Client: How does a nanobody grip a site that mixes small nonpolar side chains, prolines, exposed backbone and scattered polar groups? My target is a cupin type-2 domain-containing protein from Actinomycetes.

Target sequence: MPIIRPHEAQQFAAHGSTFASYVSPRRGAKELCAWKLTVPAGQMGIAHRPSNEEVLLVLDGSLSVSLDGVVEEARAGAVIVVPAGSEVKVDGGATDSSAWVTTTPGLQATTVDGAVLSPPWAQ

Starting nanobody: QWQLVESGGGLVQAGGSLRLSCTASGFTVSKAEVGWYRQTAGNEREWVAFIIYNGRILYADSVKGRFTISRDNAKNTVYLQMNSLKPEDTAVYYCAALIYSEGDQSWGQGTPVTVSS

Structure prediction before any mutation:
Amino acid sequence: MPIIRPHEAQQFAAHGSTFASYVSPRRGAKELCAWKLTVPAGQMGIAHRPSNEEVLLVLDGSLSVSLDGVVEEARAGAVIVVPAGSEVKVDGGATDSSAWVTTTPGLQATTVDGAVLSPPWAQ
Amino acid sequence: QWQLVESGGGLVQAGGSLRLSCTASGFTVSKAEVGWYRQTAGNEREWVAFIIYNGRILYADSVKGRFTISRDNAKNTVYLQMNSLKPEDTAVYYCAALIYSEGDQSWGQGTPVTVSS
Repeated sequence: MPIIRPHEAQQFAAHGSTFASYVSPRRGAKELCAWKLTVPAGQMGIAHRPSNEEVLLVLDGSLSVSLDGVVEEARAGAVIVVPAGSEVKVDGGATDSSAWVTTTPGLQATTVDGAVLSPPWAQ
Repeated sequence: QWQLVESGGGLVQAGGSLRLSCTASGFTVSKAEVGWYRQTAGNEREWVAFIIYNGRILYADSVKGRFTISRDNAKNTVYLQMNSLKPEDTAVYYCAALIYSEGDQSWGQGTPVTVSS
């Protein structure tokens, strides 16, 4: 069945946020990855450069997004486009927030320290 | 393949201290994001403290100033020193690791902590 129910998503947790992986290579996807990101109010993210373009649709609440040094608030319904190689940092807003994230397979993140990370929710 | 084993939980009076240990096998704790979550009955796990990829330490607001996370690379072990314990710290404490080189996450089985008033 091509429908993935919420209880079937694989749950990951990282530094206060959660990542529910619905679509990834190890789940059989060939061209797309997708997960639901949940960010508690005020939770600070980690600045990084994604290897692949990412699209985030804010589902609930709001996120504070820094993209190549420009900070903007994205409320529910907004779509954030993160080009591959751009520096992005996603922080929680005033309330608990969530976003749907889509990218292509093989996503890695390069931190400001130069470390290359393979996020489990995208593998 | 990779495992996390917690120890050090138990019963303690309010104001007391406990030290939790989390020993990893199958991966190196210094190359992962390793830390602690806790869970009370009927609730989702909440994060407590982590050592992230670059050695930076993060604490949840509810434990700042009372809990200290540390890492012993020679023993491949992460510790949580819990001081000034309160009854609301009662929970099952889980060690968790994000193993970025493998694209995976591992959880321990949990160690119960009970803080009596």

Consultant: It has to balance packing against hydrogen bonding. Every structure and outcome here comes from computation rather than experiment. Numbering is sequential along each chain, not by antibody convention, and all swaps are in the binder.

Client: What do Leu98Gly and Gly103Gln do together in CDR3?

Consultant: Computed binding falls steeply, leaving no reliable pose. Leu98 originally rests against target Ala14 and Pro120, while the Gly103 backbone hydrogen-bonds to target Arg26. Lost packing or added bulk could be responsible.

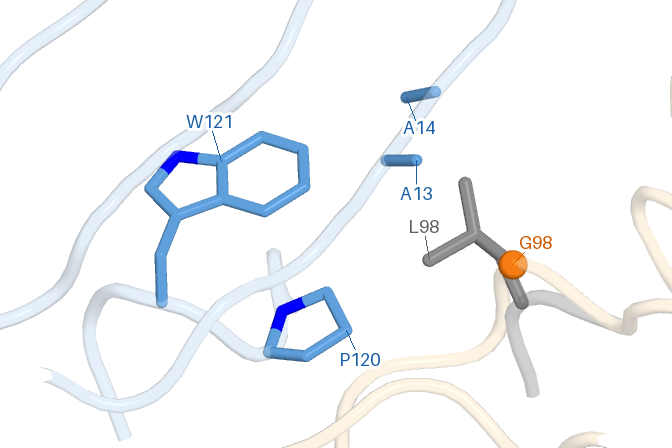
Leu98Gly, old side chain gray and new orange, with target Ala13, Ala14, Pro120 and Trp121 in blue. The close-ups each come from a single predicted structure, whose polar contacts are dashed; the text follows the consensus of the predictions, so the two can differ.

Client: And Tyr100Trp, in the same loop?

Consultant: It scores above the start and becomes the working design. Tyrosine lies against target Leu117, Pro119 and Pro120. Tryptophan meets target Leu117, Pro119 and Trp121, and forms a backbone-to-backbone hydrogen bond with target Ser118. The binder's Glu102 backbone also gains a bond to target Arg26. The larger ring may seat the loop better on this nonpolar stretch.

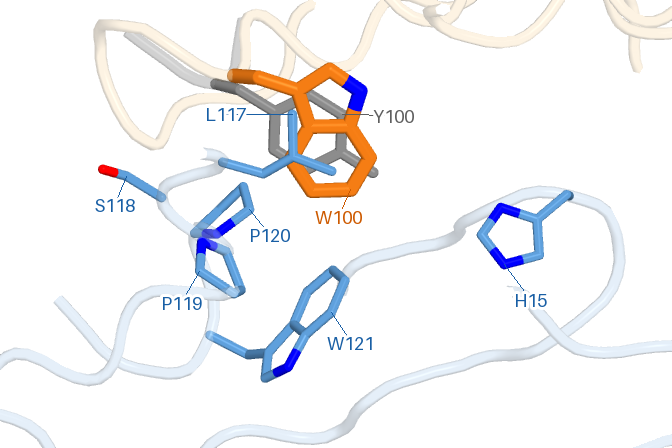
Tyr100Trp with target His15 and Leu117 through Trp121.

Client: What about Glu33Tyr in CDR1?

Consultant: That is predicted to be very damaging. Glu33 hydrogen-bonds to both the backbone and side chain of target His15, and the mutant cannot be placed confidently. A bulky phenol probably cannot reproduce that arrangement.

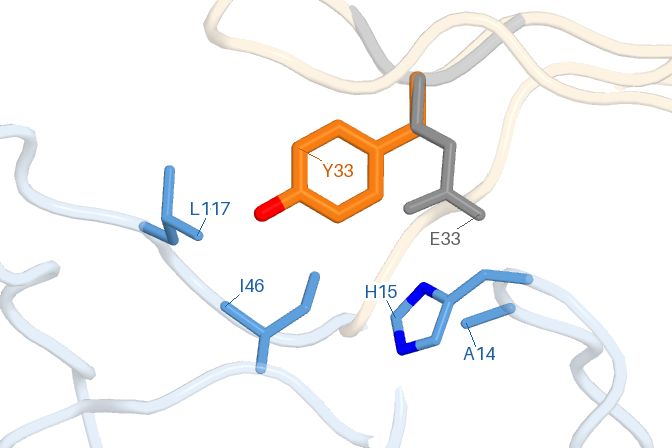
Glu33Tyr overlaid on the earlier pose, with target Ala14, His15, Ile46 and Leu117.

Client: How does Leu98Tyr fare?

Consultant: It scores far below the working design, with no dependable pose. Leucine's place between target Ala14 and Pro120 may be too tight for a rigid ring.

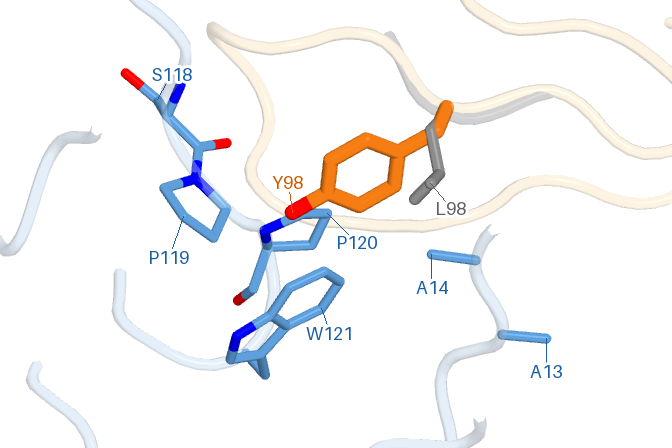
Leu98Tyr overlaid near target Ala13, Ala14, Pro120 and Trp121.

Client: Suppose Ile52Asp in CDR2 accompanies Asp104Lys in CDR3?

Consultant: Computed binding drops sharply, and the pose becomes uncertain. Ile52 only grazes target His15 and Ile46, as Asp104 does target Arg26 and Pro120. Such faint contacts do not explain the loss or single out either swap.

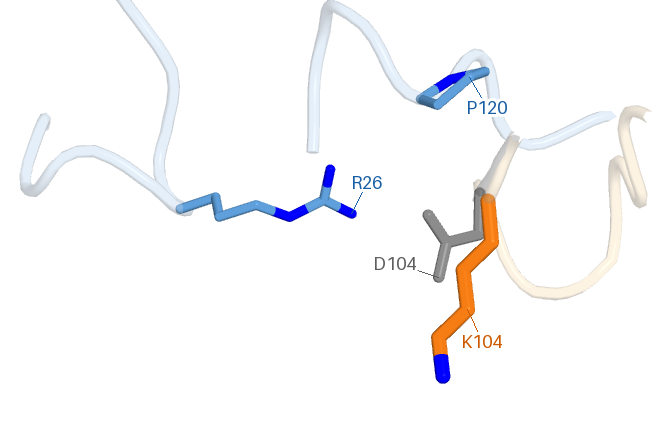
Asp104Lys with target Arg26 and Pro120.

Client: And Gly103Ala with Asp104Arg?

Consultant: The pair is predicted to be advantageous, and both are kept. Ala103 retains the backbone bond to target Arg26 and adds packing against target Ser118, Pro120 and Gln123, while Arg104 merely brushes that proline. Elsewhere, binder Tyr53 gains a hydrogen bond to target Asp113, and Trp100 reaches target Ala14 and His15. The new methyl plausibly fills a small gap, though neither swap is tested alone.

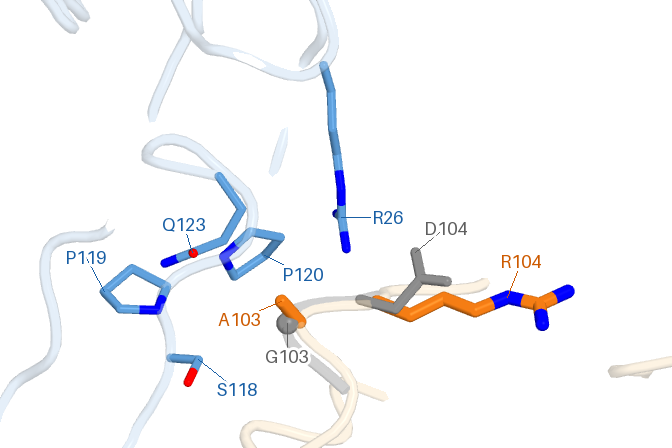
Gly103Ala and Asp104Arg with target Arg26, Ser118, Pro120 and Gln123.

Client: What happens with Trp100Asn?

Consultant: Computed binding goes far down, and no convincing pose remains. Tryptophan bridges two target segments, Ala14 and His15 on one side and Leu117 through Trp121 on the other. A small polar amide presumably cannot cover that surface.

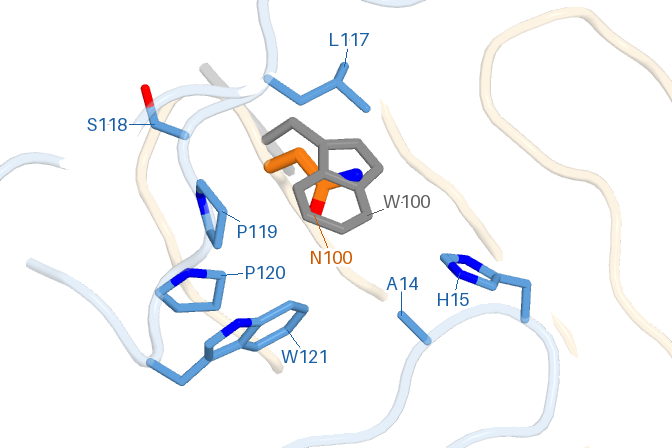
Trp100Asn overlaid near target Ala14, His15 and Leu117 through Trp121.

Client: How about Tyr53Trp in CDR2, plus Ala103Gly?

Consultant: This mutant scores below the working design. Trp53 contacts target Ile46, Thr111 and Leu117 but lacks tyrosine's hydrogen bonds to target Thr111 and Asp113. Gly103 keeps its backbone bond while giving up alanine's packing, and binder Trp47 loses hold of target Gln43. Either swap could contribute.

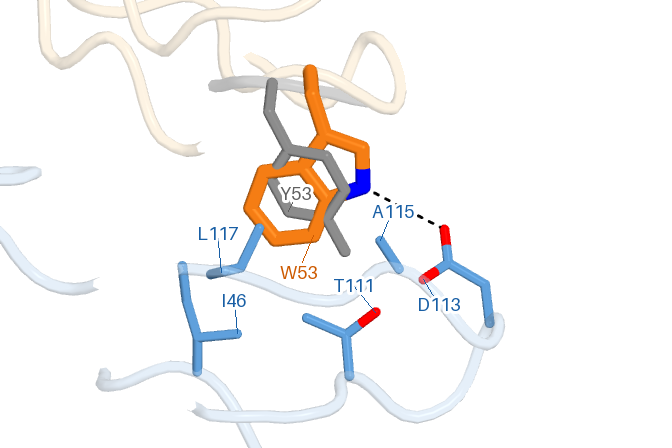
Tyr53Trp with target Ile46, Thr111, Asp113, Ala115 and Leu117.

Client: What if Glu33Gln is paired with Phe50Gln in CDR2?

Consultant: Together they are predicted to be severely damaging, with no trustworthy pose. Both original residues engage target His15, glutamate with hydrogen bonds and phenylalanine with its ring. Removing the charge, the aromatic surface or both may undo that grip.

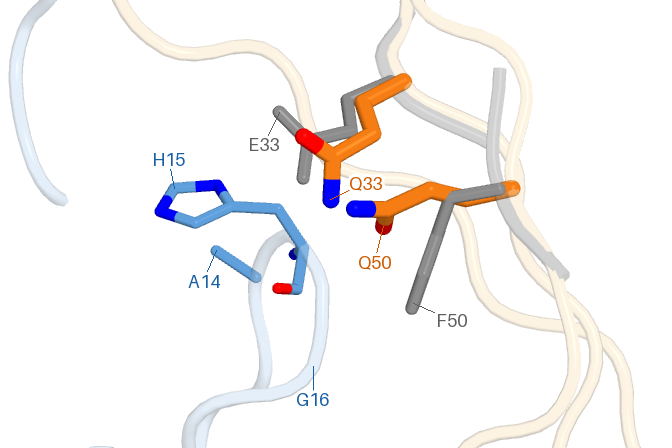
Glu33Gln and Phe50Gln overlaid near target Ala14, His15 and Gly16.

Client: And Ala103Trp with Arg104Ser?

Consultant: Computed binding plunges, and the binder has no clear placement. Ala103 sits against target Ser118, Pro120 and Gln123, where an indole may not fit. Arg104 makes little contact, but its loss could matter too.

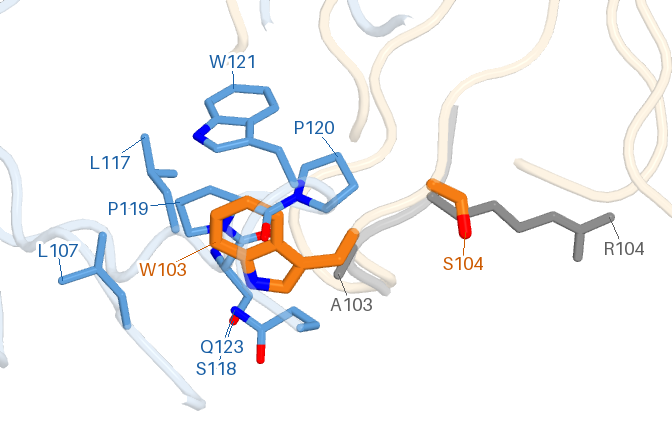
Ala103Trp and Arg104Ser overlaid near target Ser118, Pro120, Trp121 and Gln123.

Client: What does Tyr53Phe do?

Consultant: It scores far below the working design. The ring finds packing against target Ile46, Thr111 and Leu117, but the hydrogen bonds to target Thr111 and Asp113 vanish. Binder Trp100 also loses target Ala14 and His15, and Ala103 loses target Ser118. Since only a hydroxyl is removed, its bonds probably help position the wider interface.

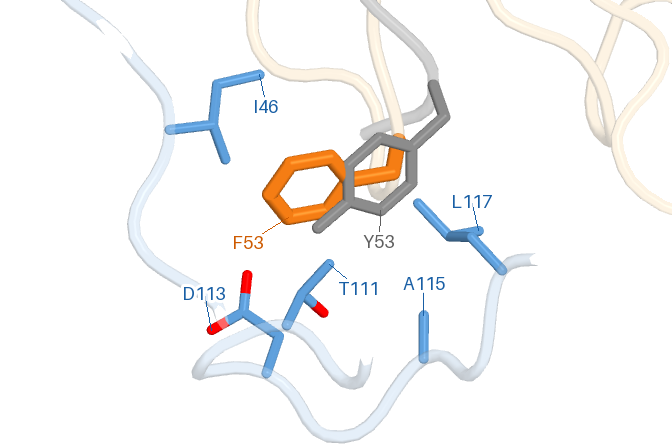
Tyr53Phe with target Ile46, Thr111, Asp113, Ala115 and Leu117.

Client: What about Leu58Lys in CDR2?

Consultant: Computed binding goes up, so the swap joins the working design. Leucine skims target His15 and Gln43, lysine skims target Gln43 and Met44, and binder Glu33 loses some packing against target His15. These contacts do not explain the gain. Lysine may simply suit a partly exposed edge.

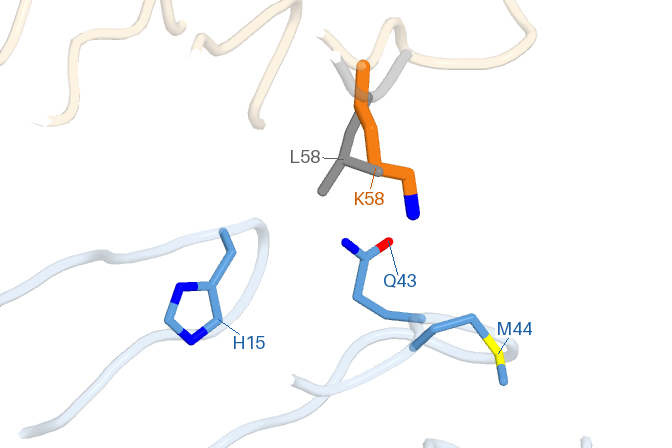
Leu58Lys with target His15, Gln43 and Met44.

Client: And Glu102Leu in CDR3?

Consultant: It is predicted to be damaging. Either residue bonds to target Arg26 through its backbone, so the contacts offer no explanation. Perhaps a charged side chain is better suited to facing water here.

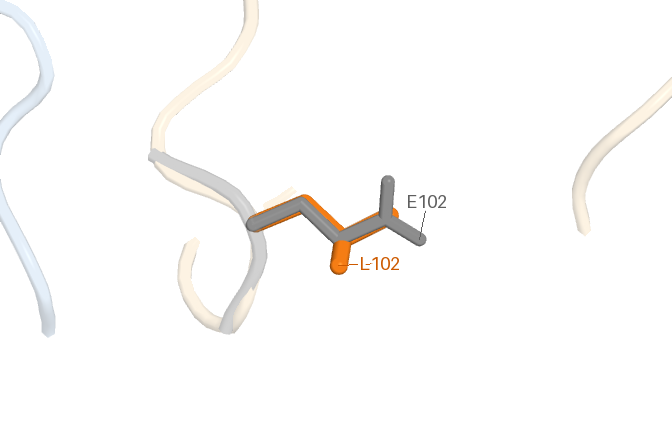
Glu102Leu in close-up.

Client: How does Tyr53Ala compare?

Consultant: Computed binding goes down. Alanine makes no lasting target contact, giving up tyrosine's packing and its bonds to target Thr111 and Asp113. The drop is milder than phenylalanine's, albeit from a different working design, which suggests that the ring alone offers little.

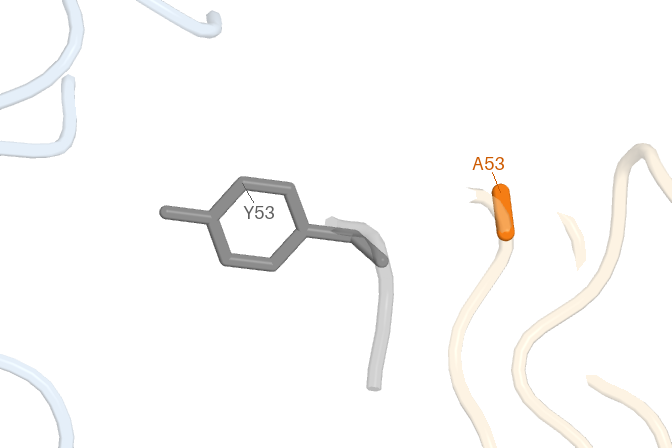
Tyr53Ala, with the old binder overlaid on the new pose.

Client: What about Phe50Gln alone?

Consultant: It scores far below the working design and yields no reliable pose. Phe50 covers target His15 and Gly16, a flat contact that a flexible amide probably cannot replace. This swap could account for the earlier loss alongside Glu33Gln, whose own effect remains unknown.

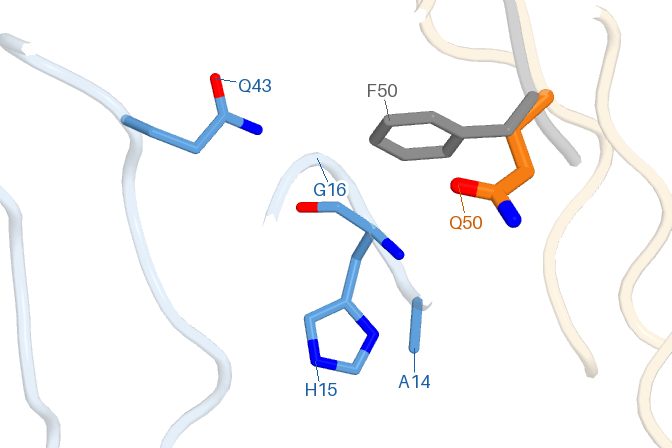
Phe50Gln overlaid near target Ala14, His15, Gly16 and Gln43.

Client: And Tyr53Phe with Ala103Val?

Consultant: The combination is predicted to be highly damaging, leaving the pose unresolved. It removes the hydroxyl that bonds to target Thr111 and Asp113, already a costly change by itself. Valine might also crowd target Ser118, Pro120 and Gln123, but its share cannot be separated.

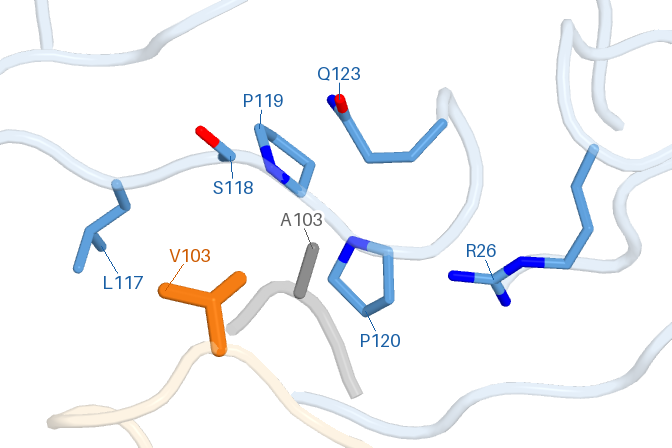
Ala103Val with target Arg26, Ser118, Pro120 and Gln123.

Client: Which design ranks highest overall?

Consultant: The one carrying Leu58Lys, Tyr100Trp, Gly103Ala and Asp104Arg. It scores far above the start, with a confidently predicted interface.

Its sequence: QWQLVESGGGLVQAGGSLRLSCTASGFTVSKAEVGWYRQTAGNEREWVAFIIYNGRIKYADSVKGRFTISRDNAKNTVYLQMNSLKPEDTAVYYCAALIWSEARQSWGQGTPVTVSS

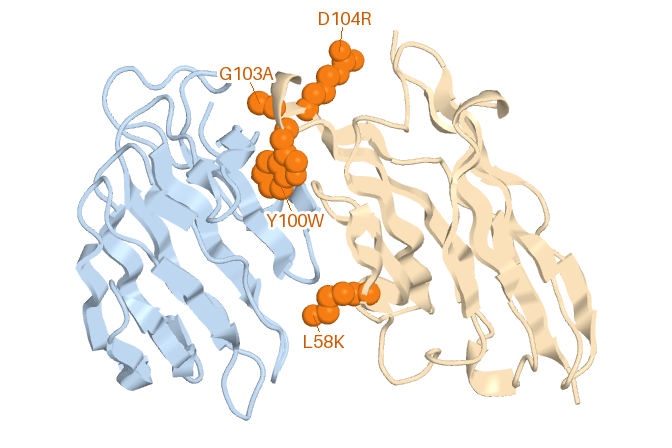
The whole final complex, target pale blue and binder pale orange, with side chains that differ from the start as orange spheres.

Client: So what does this target want from a binder?

Consultant: The predictions favor a broad aromatic, Trp100, across the target's proline-rich loop, flanked by aliphatic Leu98 and small Ala103. They favor Glu33 for hydrogen bonds and Phe50 for packing at target His15, and Tyr53 with its hydroxyl reaching target Thr111 and Asp113. At the margins, the preferred design carries charged Lys58, Glu102 and Arg104.

Binder Tyr37, Gln105 and Trp107 meet the target strand around Ala13, and binder Trp47 meets target Gly16 and Gln43, though no swap tests these positions.

The predictions argue against polar amides at binder positions 50 and 100, tyrosine at 33 or 98, leucine at 102, losing the hydroxyl at 53 and, less certainly, anything bulkier than alanine at 103.